# Side-chain edits in a minibinder against a DUF192 protein

The target, a DUF192 domain-containing protein from Gammaproteobacteria: MSEANQRRCCRSADGALGVLLPEVRIANTFMSRLIGLLSRSSLGLTEGLLITPCTSIHTFFMRFPIDVVFLDANNRVLGFSTMIKPNRVRLAPRGTKSVLEVAEGNVTRTGIRLDDILIFD

The starting design, a 64-residue minibinder: MLELFIKSMKRAAKKMKKKNQKGFKKYLKKIVKLIKKIDDPEEAKRFMLGFAAAVAKEMAIENQ

The predicted pose of the binder on its target:
């Protein structure tokens, strides 16, 4: 049953109106955080990977660019970086506790903004 | 350089919690295959160093 590793991502301010990402996997173990997206050749527009705990990102071994969203302990958006190419390192804003990785361009498409509070259910 | 990387990662695997060792060793084989496909030696070196750094970070998190 994959539901234990999958969640939907919604913006709190929208209430029940819409799902931003219907298929978010949670990487919360040693192996899942280490693997990340390395086994993938792409991400679909409906997919994301929430890495927790996480205070920095790198895209070594990545085969495609991504967008990332930096979240605090309450899933408040502290910042985001778009179109991160493979073989890069990015420092997260102070207070970052987790990182949501999504397809390139998906931060713009979903309309995620600073201080949004995200719900993963 | 690949031989030293493999040795270093196998040594790191012995320091991991037992529950992660088997999965890591299987994953390391996949990573080695990916590294062997990199034509540029400097790119391959950066990937090996980056992977080693990522492993060290995850081991530090697990040991908190």
């Amino acid at each position: 049953m994959s539901e234990a590793n999958q969640r939907r991502c919604c913006r709190s301010a929208d209430g029940a109106l819409g799902v931003l990402l219907p298929e978010v996997r949670i990487a919360n173990t040693f192996m899942s955080r280490l693997i990340g997206l390395l086994s993938r050749s792409s991400l679909g527009l409906t997919e994301g990977l929430l890495i927790t705990p996480c205070t920095s990102i790198h895209t070594f071994f990545m085969r495609f660019p991504i967008d990332v969203v930096f979240l605090d302990a309450n899933n408040r958006v502290l910042g985001f970086s778009t179109m991160i190419k493979p073989n890069r390192v990015r420092l997260a804003p102070r207070g970052t506790k987790s990182v949501l990785e999504v397809a390139e361009g998906n931060v713009t498409r979903t309309g995620i903004r600073l201080d949004d509070i995200l719900i993963f259910d | 350089m690949l031989e030293l990387f493999i040795k270093s990662m196998k040594r790191a695997a012995k320091k991991m919690k037992k529950k992660n060792q088997k999965g890591f060793k299987k994953y390391l084989k996949k990573i080695v295959k990916l590294i062997k496909k990199i034509d540029d030696p400097e790119e391959a070196k950066r990937f090996m160093l980056g992977f080693a750094a990522a492993v060290a970070k995850e081991m530090a998190i697990e040991n908190q």

The site on the target comprised the helical residues F30, M31, R33, L34 and I35 and the loop residues L38, P53, S56, H58, F60, F61, R63 and N87. The binder met this largely hydrophobic surface mainly through its second and third helices. All structures and binding effects were computed, not measured, and may be mistaken.

## 1. Positions 16, 20 and 54

The first mutant combined M to H at position 16, N to I at position 20 and A to Y at position 54. Binder M16 and N20 had packed on target F30, while A54 grazed target L34 and H58. Predicted binding became far worse. No reliable pose emerged, and no single edit could be blamed.

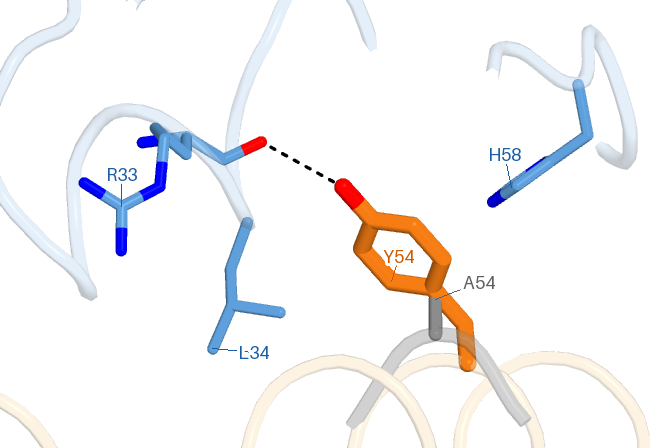
A to Y at position 54 near target R33, L34 and H58, with the old side chain gray, the new one orange and target residues blue. Only one of the repeated predictions is pictured each time, with dashes for its possible hydrogen bonds; the text counts only contacts that most of the models share.

## 2. Position 16

The edit was M to W at position 16, a loop residue resting on target F30. Predicted affinity declined steeply from that of the working design. The complex could not be modelled with confidence; perhaps a rigid ring could not fit where flexible methionine had.

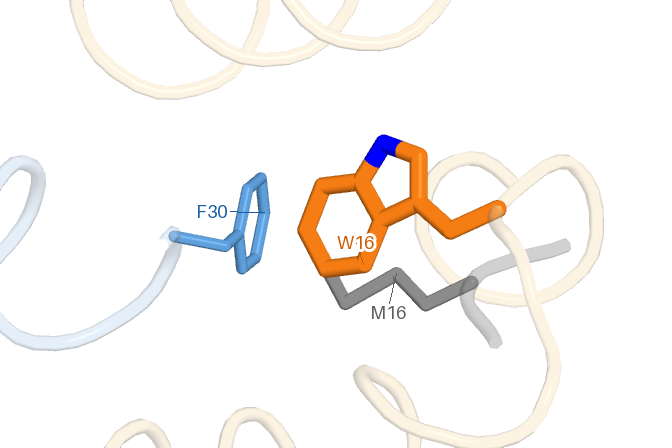
M to W at position 16, with target F30.

## 3. Positions 48 and 58

This mutant paired M to Y at position 48 with E to I at position 58, both in helix 3. Binder M48 had no stable contact, whereas E58 packed on target F30, R33 and L34 and formed a salt bridge with R33. Once edited, the binder was expected to grip more loosely. Its pose was uncertain, although isoleucine could not have kept the salt bridge.

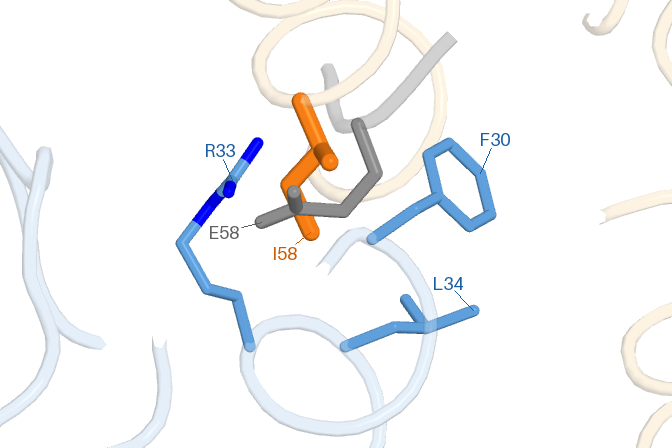
E to I at position 58, with target F30, R33 and L34.

## 4. Position 30

The edit was K to R at position 30, a helix 2 residue without lasting target contact. The mutant was predicted to bind about as well as the working design, and was not kept. Arginine likewise stayed off the target and preserved the charge, which probably explained the indifference.

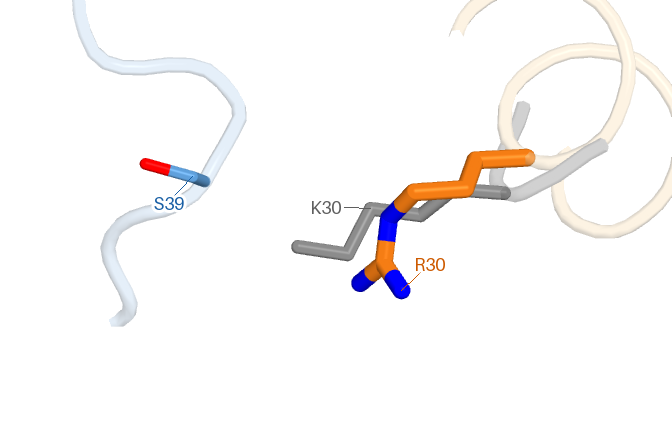
K to R at position 30, with target S39.

## 5. Positions 34 and 47

Here L to K at position 34 accompanied F to G at position 47. Binder L34, in helix 2, had no steady contact; F47, in helix 3, packed on target F60, F61 and N87. Under these edits, predicted affinity rose, and the mutant became the working design. Binder K34 packed on target F61, while G47 only brushed F60 and F61. Lysine's hydrocarbon stem may have covered the ring, or removing phenylalanine may have eased crowding; the effects were not separated.

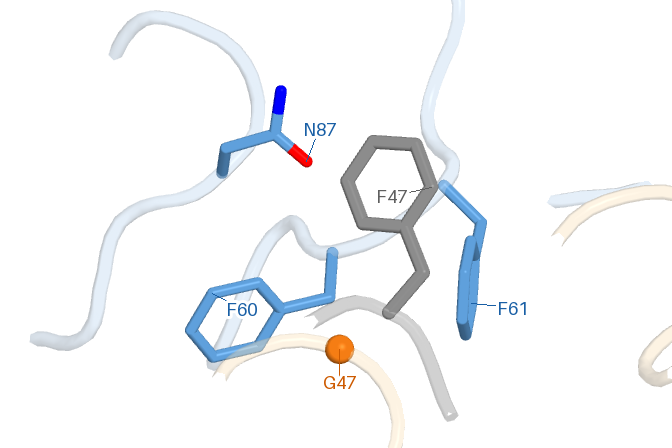
F to G at position 47, with target F60, F61 and N87.

## 6. Position 24

The edit was F to L at position 24, in helix 2, where the ring packed on target L34. Modelled binding got worse. Leucine scarcely reached target M31 and L34, and binder Y27 lost its contact with target L34. The larger ring probably filled this hydrophobic patch better.

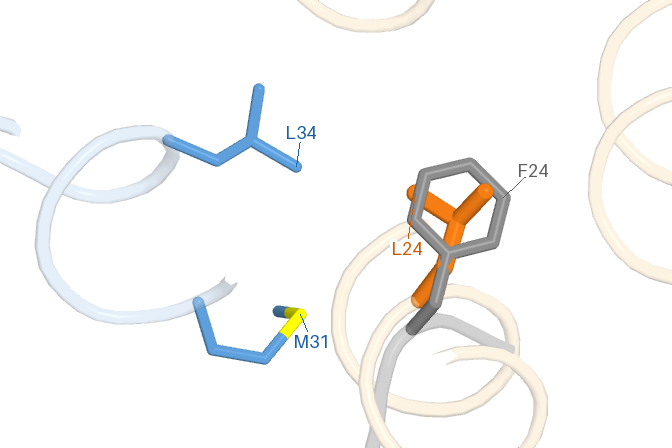
F to L at position 24, with target M31 and L34.

## 7. Position 46

The edit was R to I at position 46, in helix 3, which lay against target F60. Predicted affinity barely departed from that of the working design, which was retained. Isoleucine also packed on F60, suggesting that this contact did not need a positive charge.

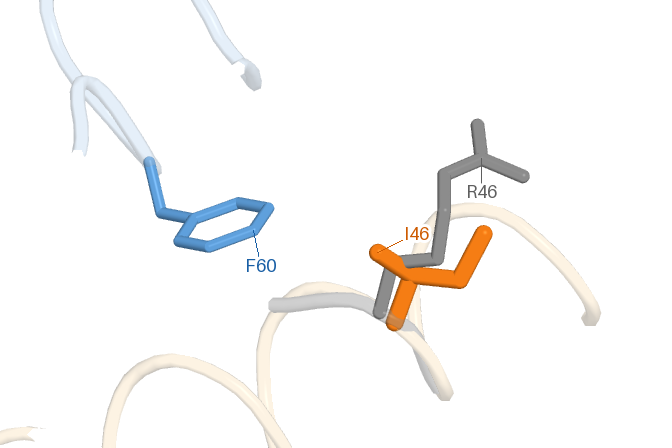
R to I at position 46, with target F60.

## 8. Position 27

The edit was Y to H at position 27, in helix 2, where tyrosine packed on target M31, L34 and I35. With it, the binder was expected to grip more tightly, and H27 was carried forward. Histidine touched the same residues, so the contacts did not explain the gain; its smaller ring may have fitted more comfortably.

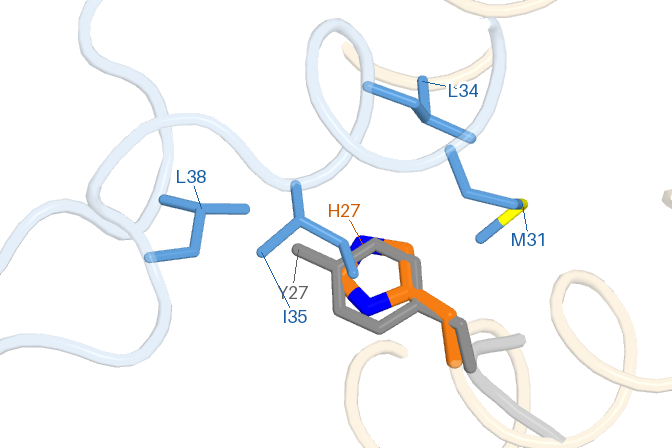
Y to H at position 27, with target M31, L34, I35 and L38.

## 9. Positions 57 and 61

This mutant combined K to P at position 57 and I to S at position 61, both in helix 3. Binder K57 had hydrogen-bonded to target S56, and I61 packed on target P53. It was a far weaker predicted binder, with no dependable pose. Proline could have disrupted the helix, and serine offered little nonpolar surface.

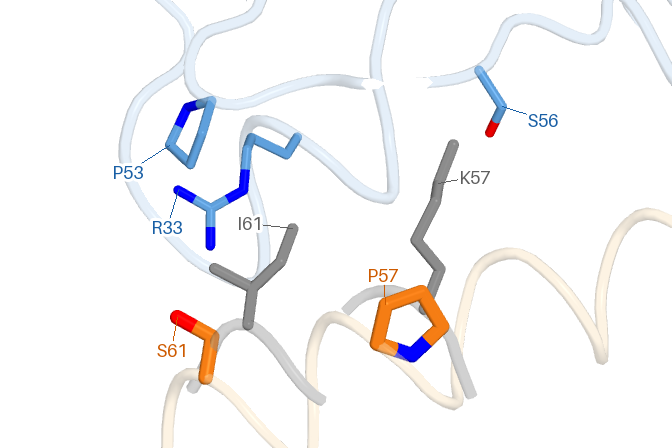
K to P at position 57 and I to S at position 61, with target R33, P53 and S56.

## 10. Positions 23, 34 and 61

The edits were G to V at position 23, K to R at position 34 and I to V at position 61. Binder G23 had grazed target M31, K34 packed on target F61, and I61 on target P53. Computed affinity dropped sharply. Binder V23 packed on M31, V61 left P53, and R34 hydrogen-bonded to the backbone of target L38 and F61 but pressed against target R63. Charge repulsion and lost packing, including that of binder H27 on target L34, may have outweighed the new contacts.

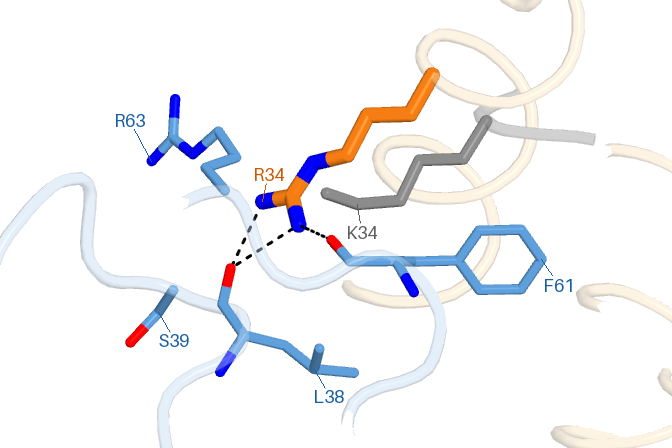
K to R at position 34, with target L38, S39, F61 and R63.

## 11. Positions 35, 46 and 58

This mutant carried I to V at position 35, R to S at position 46 and E to I at position 58. Binder I35, in helix 2, had packed on target F61, R46 now only skimmed target F60, and E58 paired with target R33. Predicted binding became much worse. The new side chains kept similar packing, but the salt bridge passed to binder E62, and binder V55 lost target L34. The replacement bridge may have been a poor substitute.

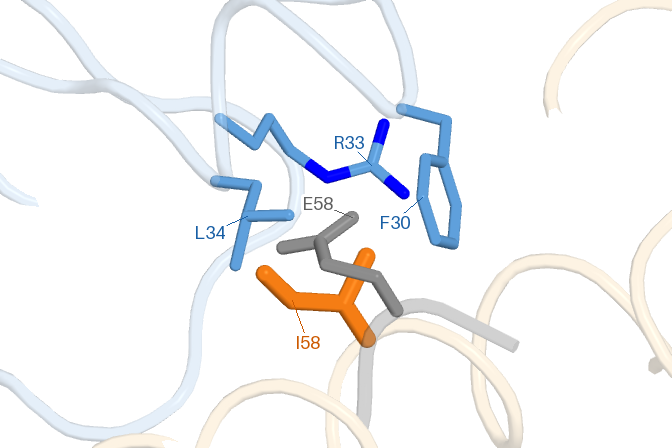
E to I at position 58, with target F30, R33 and L34.

## 12. Positions 20 and 61

Here N to D at position 20 accompanied I to Y at position 61, replacing residues that touched target F30 and P53, respectively. Predicted affinity declined. Both contacts survived, with binder D20 also reaching target M31 and Y61 reaching target R33. The added contacts did not explain the loss, though a charge beside nonpolar residues may have been costly.

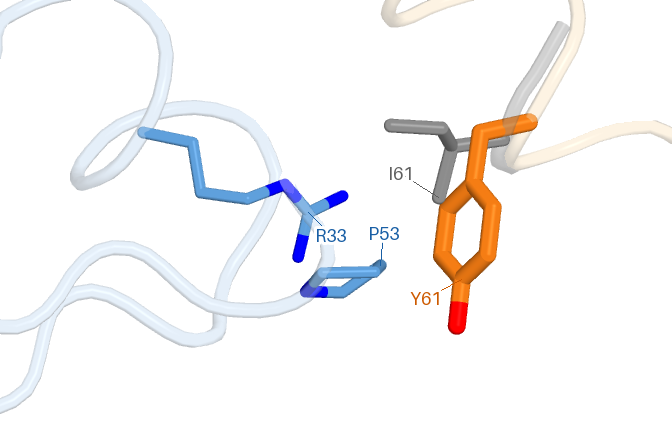
I to Y at position 61, with target R33 and P53.

## 13. Positions 9, 46 and 54

The edits were M to Q at position 9, R to Q at position 46 and A to Q at position 54. Binder M9, in helix 1, had no steady contact; R46 lightly touched target F60, and A54, in helix 3, target L34 and H58. The mutant was expected to grip more tightly and became the working design.

Binder Q9 stayed off the target, and Q46 packed on F60. Binder Q54 packed on target L34 and H58 and hydrogen-bonded to H58 and the backbone of target R33, while binder E58 released target L34. Glutamine's reach and polar tip at position 54 offered a plausible explanation, but that edit was never tested alone.

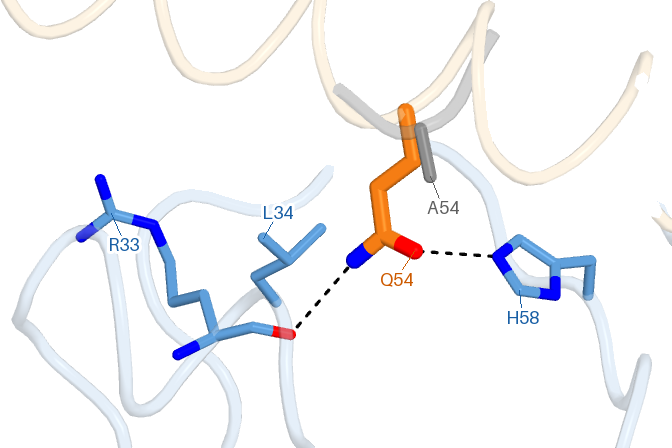
A to Q at position 54, with target R33, L34 and H58.

## 14. Positions 24, 57 and 62

This mutant combined F to H at position 24, K to L at position 57 and E to D at position 62. The old residues had contacted target L34, S56 and F30, respectively. It was predicted to be a much weaker binder and could not be placed reliably. Reduced hydrophobicity, a missing side-chain hydrogen bond donor and shorter reach could each have contributed.

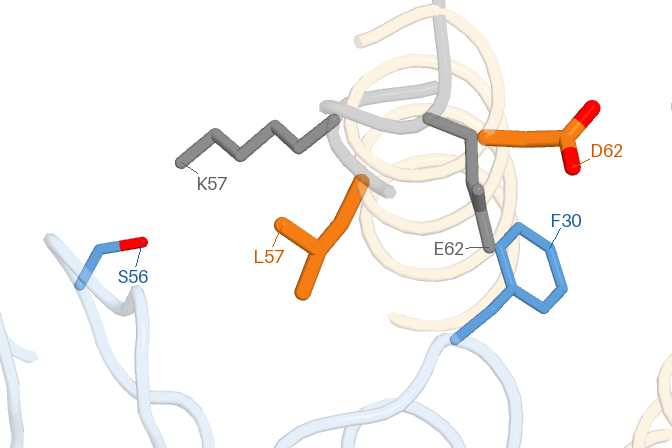
K to L at position 57 and E to D at position 62, laid onto the earlier design's pose, with target F30 and S56.

## 15. Position 35

The edit was I to K at position 35, where isoleucine packed on target F61. Modelled affinity moved downward. Lysine still touched F61, while binder K34 gained a hydrogen bond to its backbone and binder H27 reached target L38. A compact hydrophobic side chain nevertheless seemed to suit the ring better than a charged one.

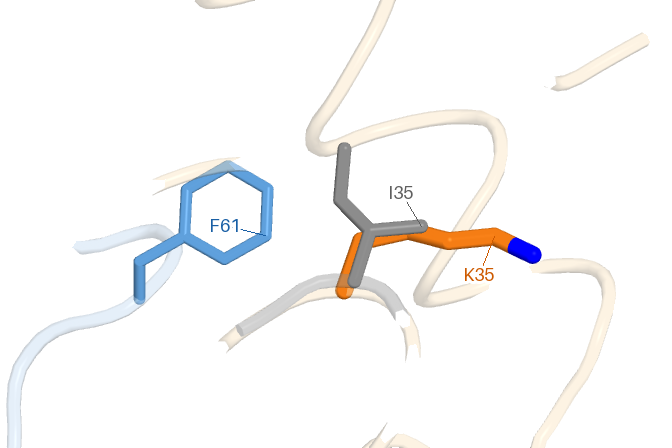
I to K at position 35, with target F61.

## 16. Positions 27 and 48

Here H to Y at position 27 accompanied M to Y at position 48. Binder H27 had packed on target M31, L34 and I35, and M48 grazed target F61. Predicted binding worsened greatly. Binder Y27 kept the same partners, Y48 made no stable contact, and Q54 lost its bond to the backbone of target R33. This agreed with the earlier preference for H27, although Y48 may have shared responsibility.

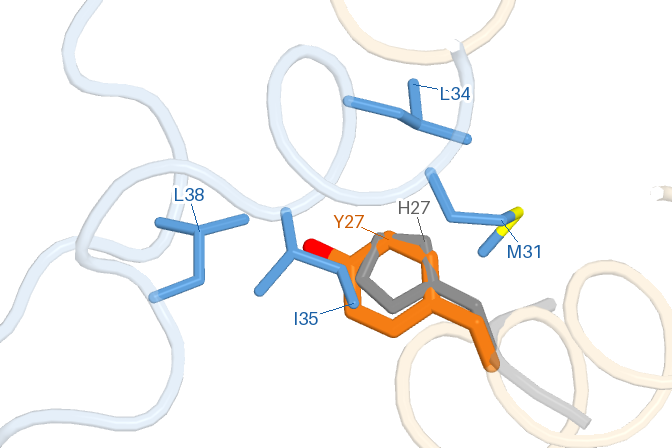
H to Y at position 27, with target M31, L34, I35 and L38.

## 17. Position 20

The edit was N to E at position 20, in helix 2, against target F30. Computed affinity fell below that of the working design. Glutamate kept the contact, and binder E62 gained a salt bridge with target R33. As with aspartate earlier, a negative charge beside the ring may have been unfavorable.

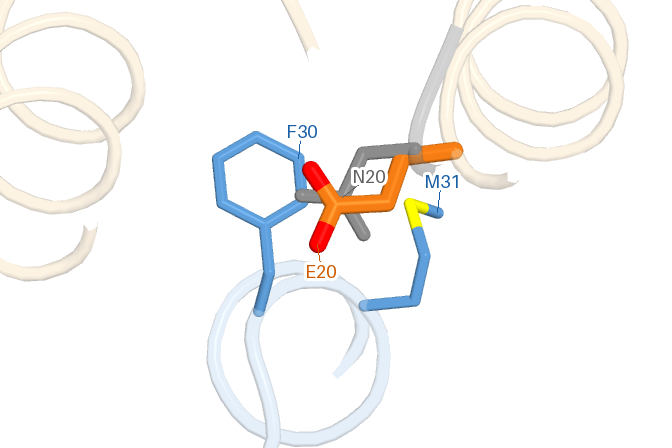
N to E at position 20, with target F30 and M31.

## 18. Positions 43, 46 and 58

The edits, all in helix 3, were E to D at position 43, Q to N at position 46 and E to V at position 58. Binder E43 had hydrogen-bonded to target N87, Q46 packed on target F60, and E58 engaged target F30 and R33. The expected grip was far looser. Binder D43 lost N87, N46 hardly met F60, and V58 kept only F30, leaving R33 to binder E62. The shorter side chains probably lacked the necessary reach.

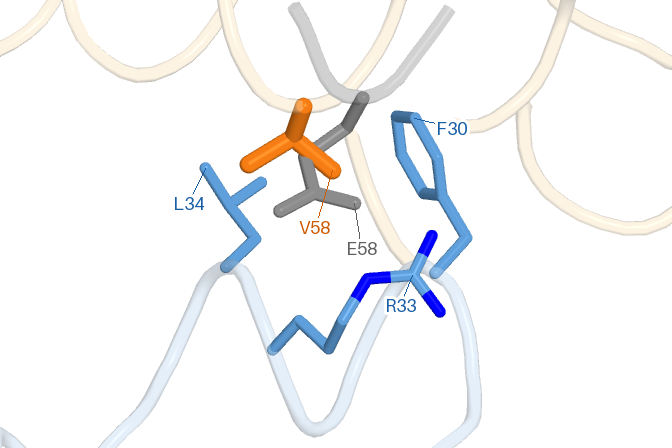
E to V at position 58, with target F30, R33 and L34.

## 19. Positions 27, 35 and 59

This mutant carried H to V at position 27, I to Y at position 35 and M to V at position 59. Binder H27 had packed on target M31, L34 and I35, binder I35 on target F61, and binder M59 on target F30. It was a far weaker predicted binder. Binder V27 lost target L34, Y35 and V59 only grazed their partners, and I61 left target P53. Packing appeared to have loosened across the site.

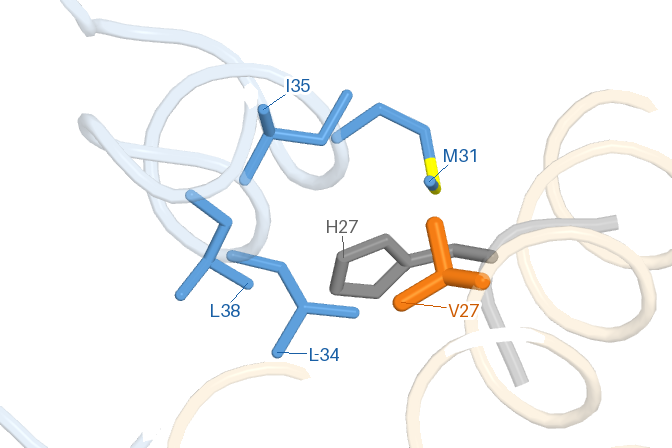
H to V at position 27, with target M31, L34, I35 and L38.

## The final design

The best design was mutant 13: MLELFIKSQKRAAKKMKKKNQKGFKKHLKKIVKKIKKIDDPEEAKQGMLGFAAQVAKEMAIENQ

It retained the edits of mutants 5, 8 and 13, giving binder Q9, H27, K34, Q46, G47 and Q54. Its interface was modelled with confidence, and it was predicted to bind far better than the starting design.

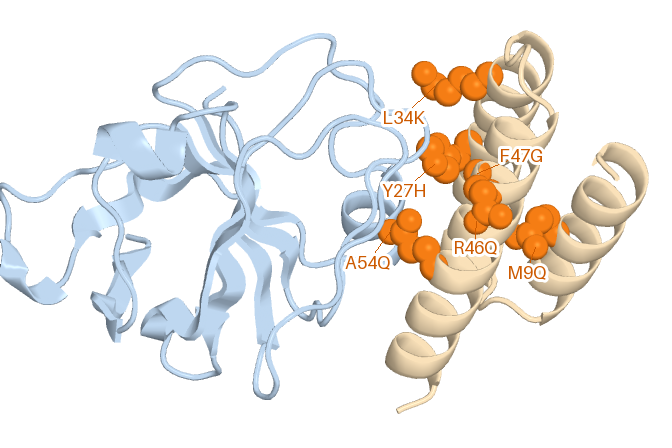
The whole final complex, with the target pale blue, the binder pale orange and side chains that differ from the start as orange spheres.

## What the target wanted from a binder

The predictions favored close packing around the target's hydrophobic residues. Target F30 was covered by binder M16, N20, E58, M59 and E62, and target L34 by binder F24, H27, F51, Q54 and V55. Target F61 met binder I31, K34, I35 and I38. Single edits supported methionine over tryptophan at binder position 16, neutral asparagine over glutamate at 20, phenylalanine over leucine at 24, histidine over tyrosine at 27 and isoleucine over lysine at 35. Positions 30 and 46 each tolerated a substitution.

Combined edits gave less certain support for long polar side chains: binder E43 at target N87, Q54 at target H58 and the R33 backbone, K57 at target S56, and E58 at the charge of R33. They also favored keeping binder I61 on target P53 and pairing binder K34 with G47. The predictions argued against proline within helix 3, tyrosine at binder position 48, arginine crowding target R63 and hydrophobic replacements for binder E58. Additional contacts alone did not guarantee better predicted binding.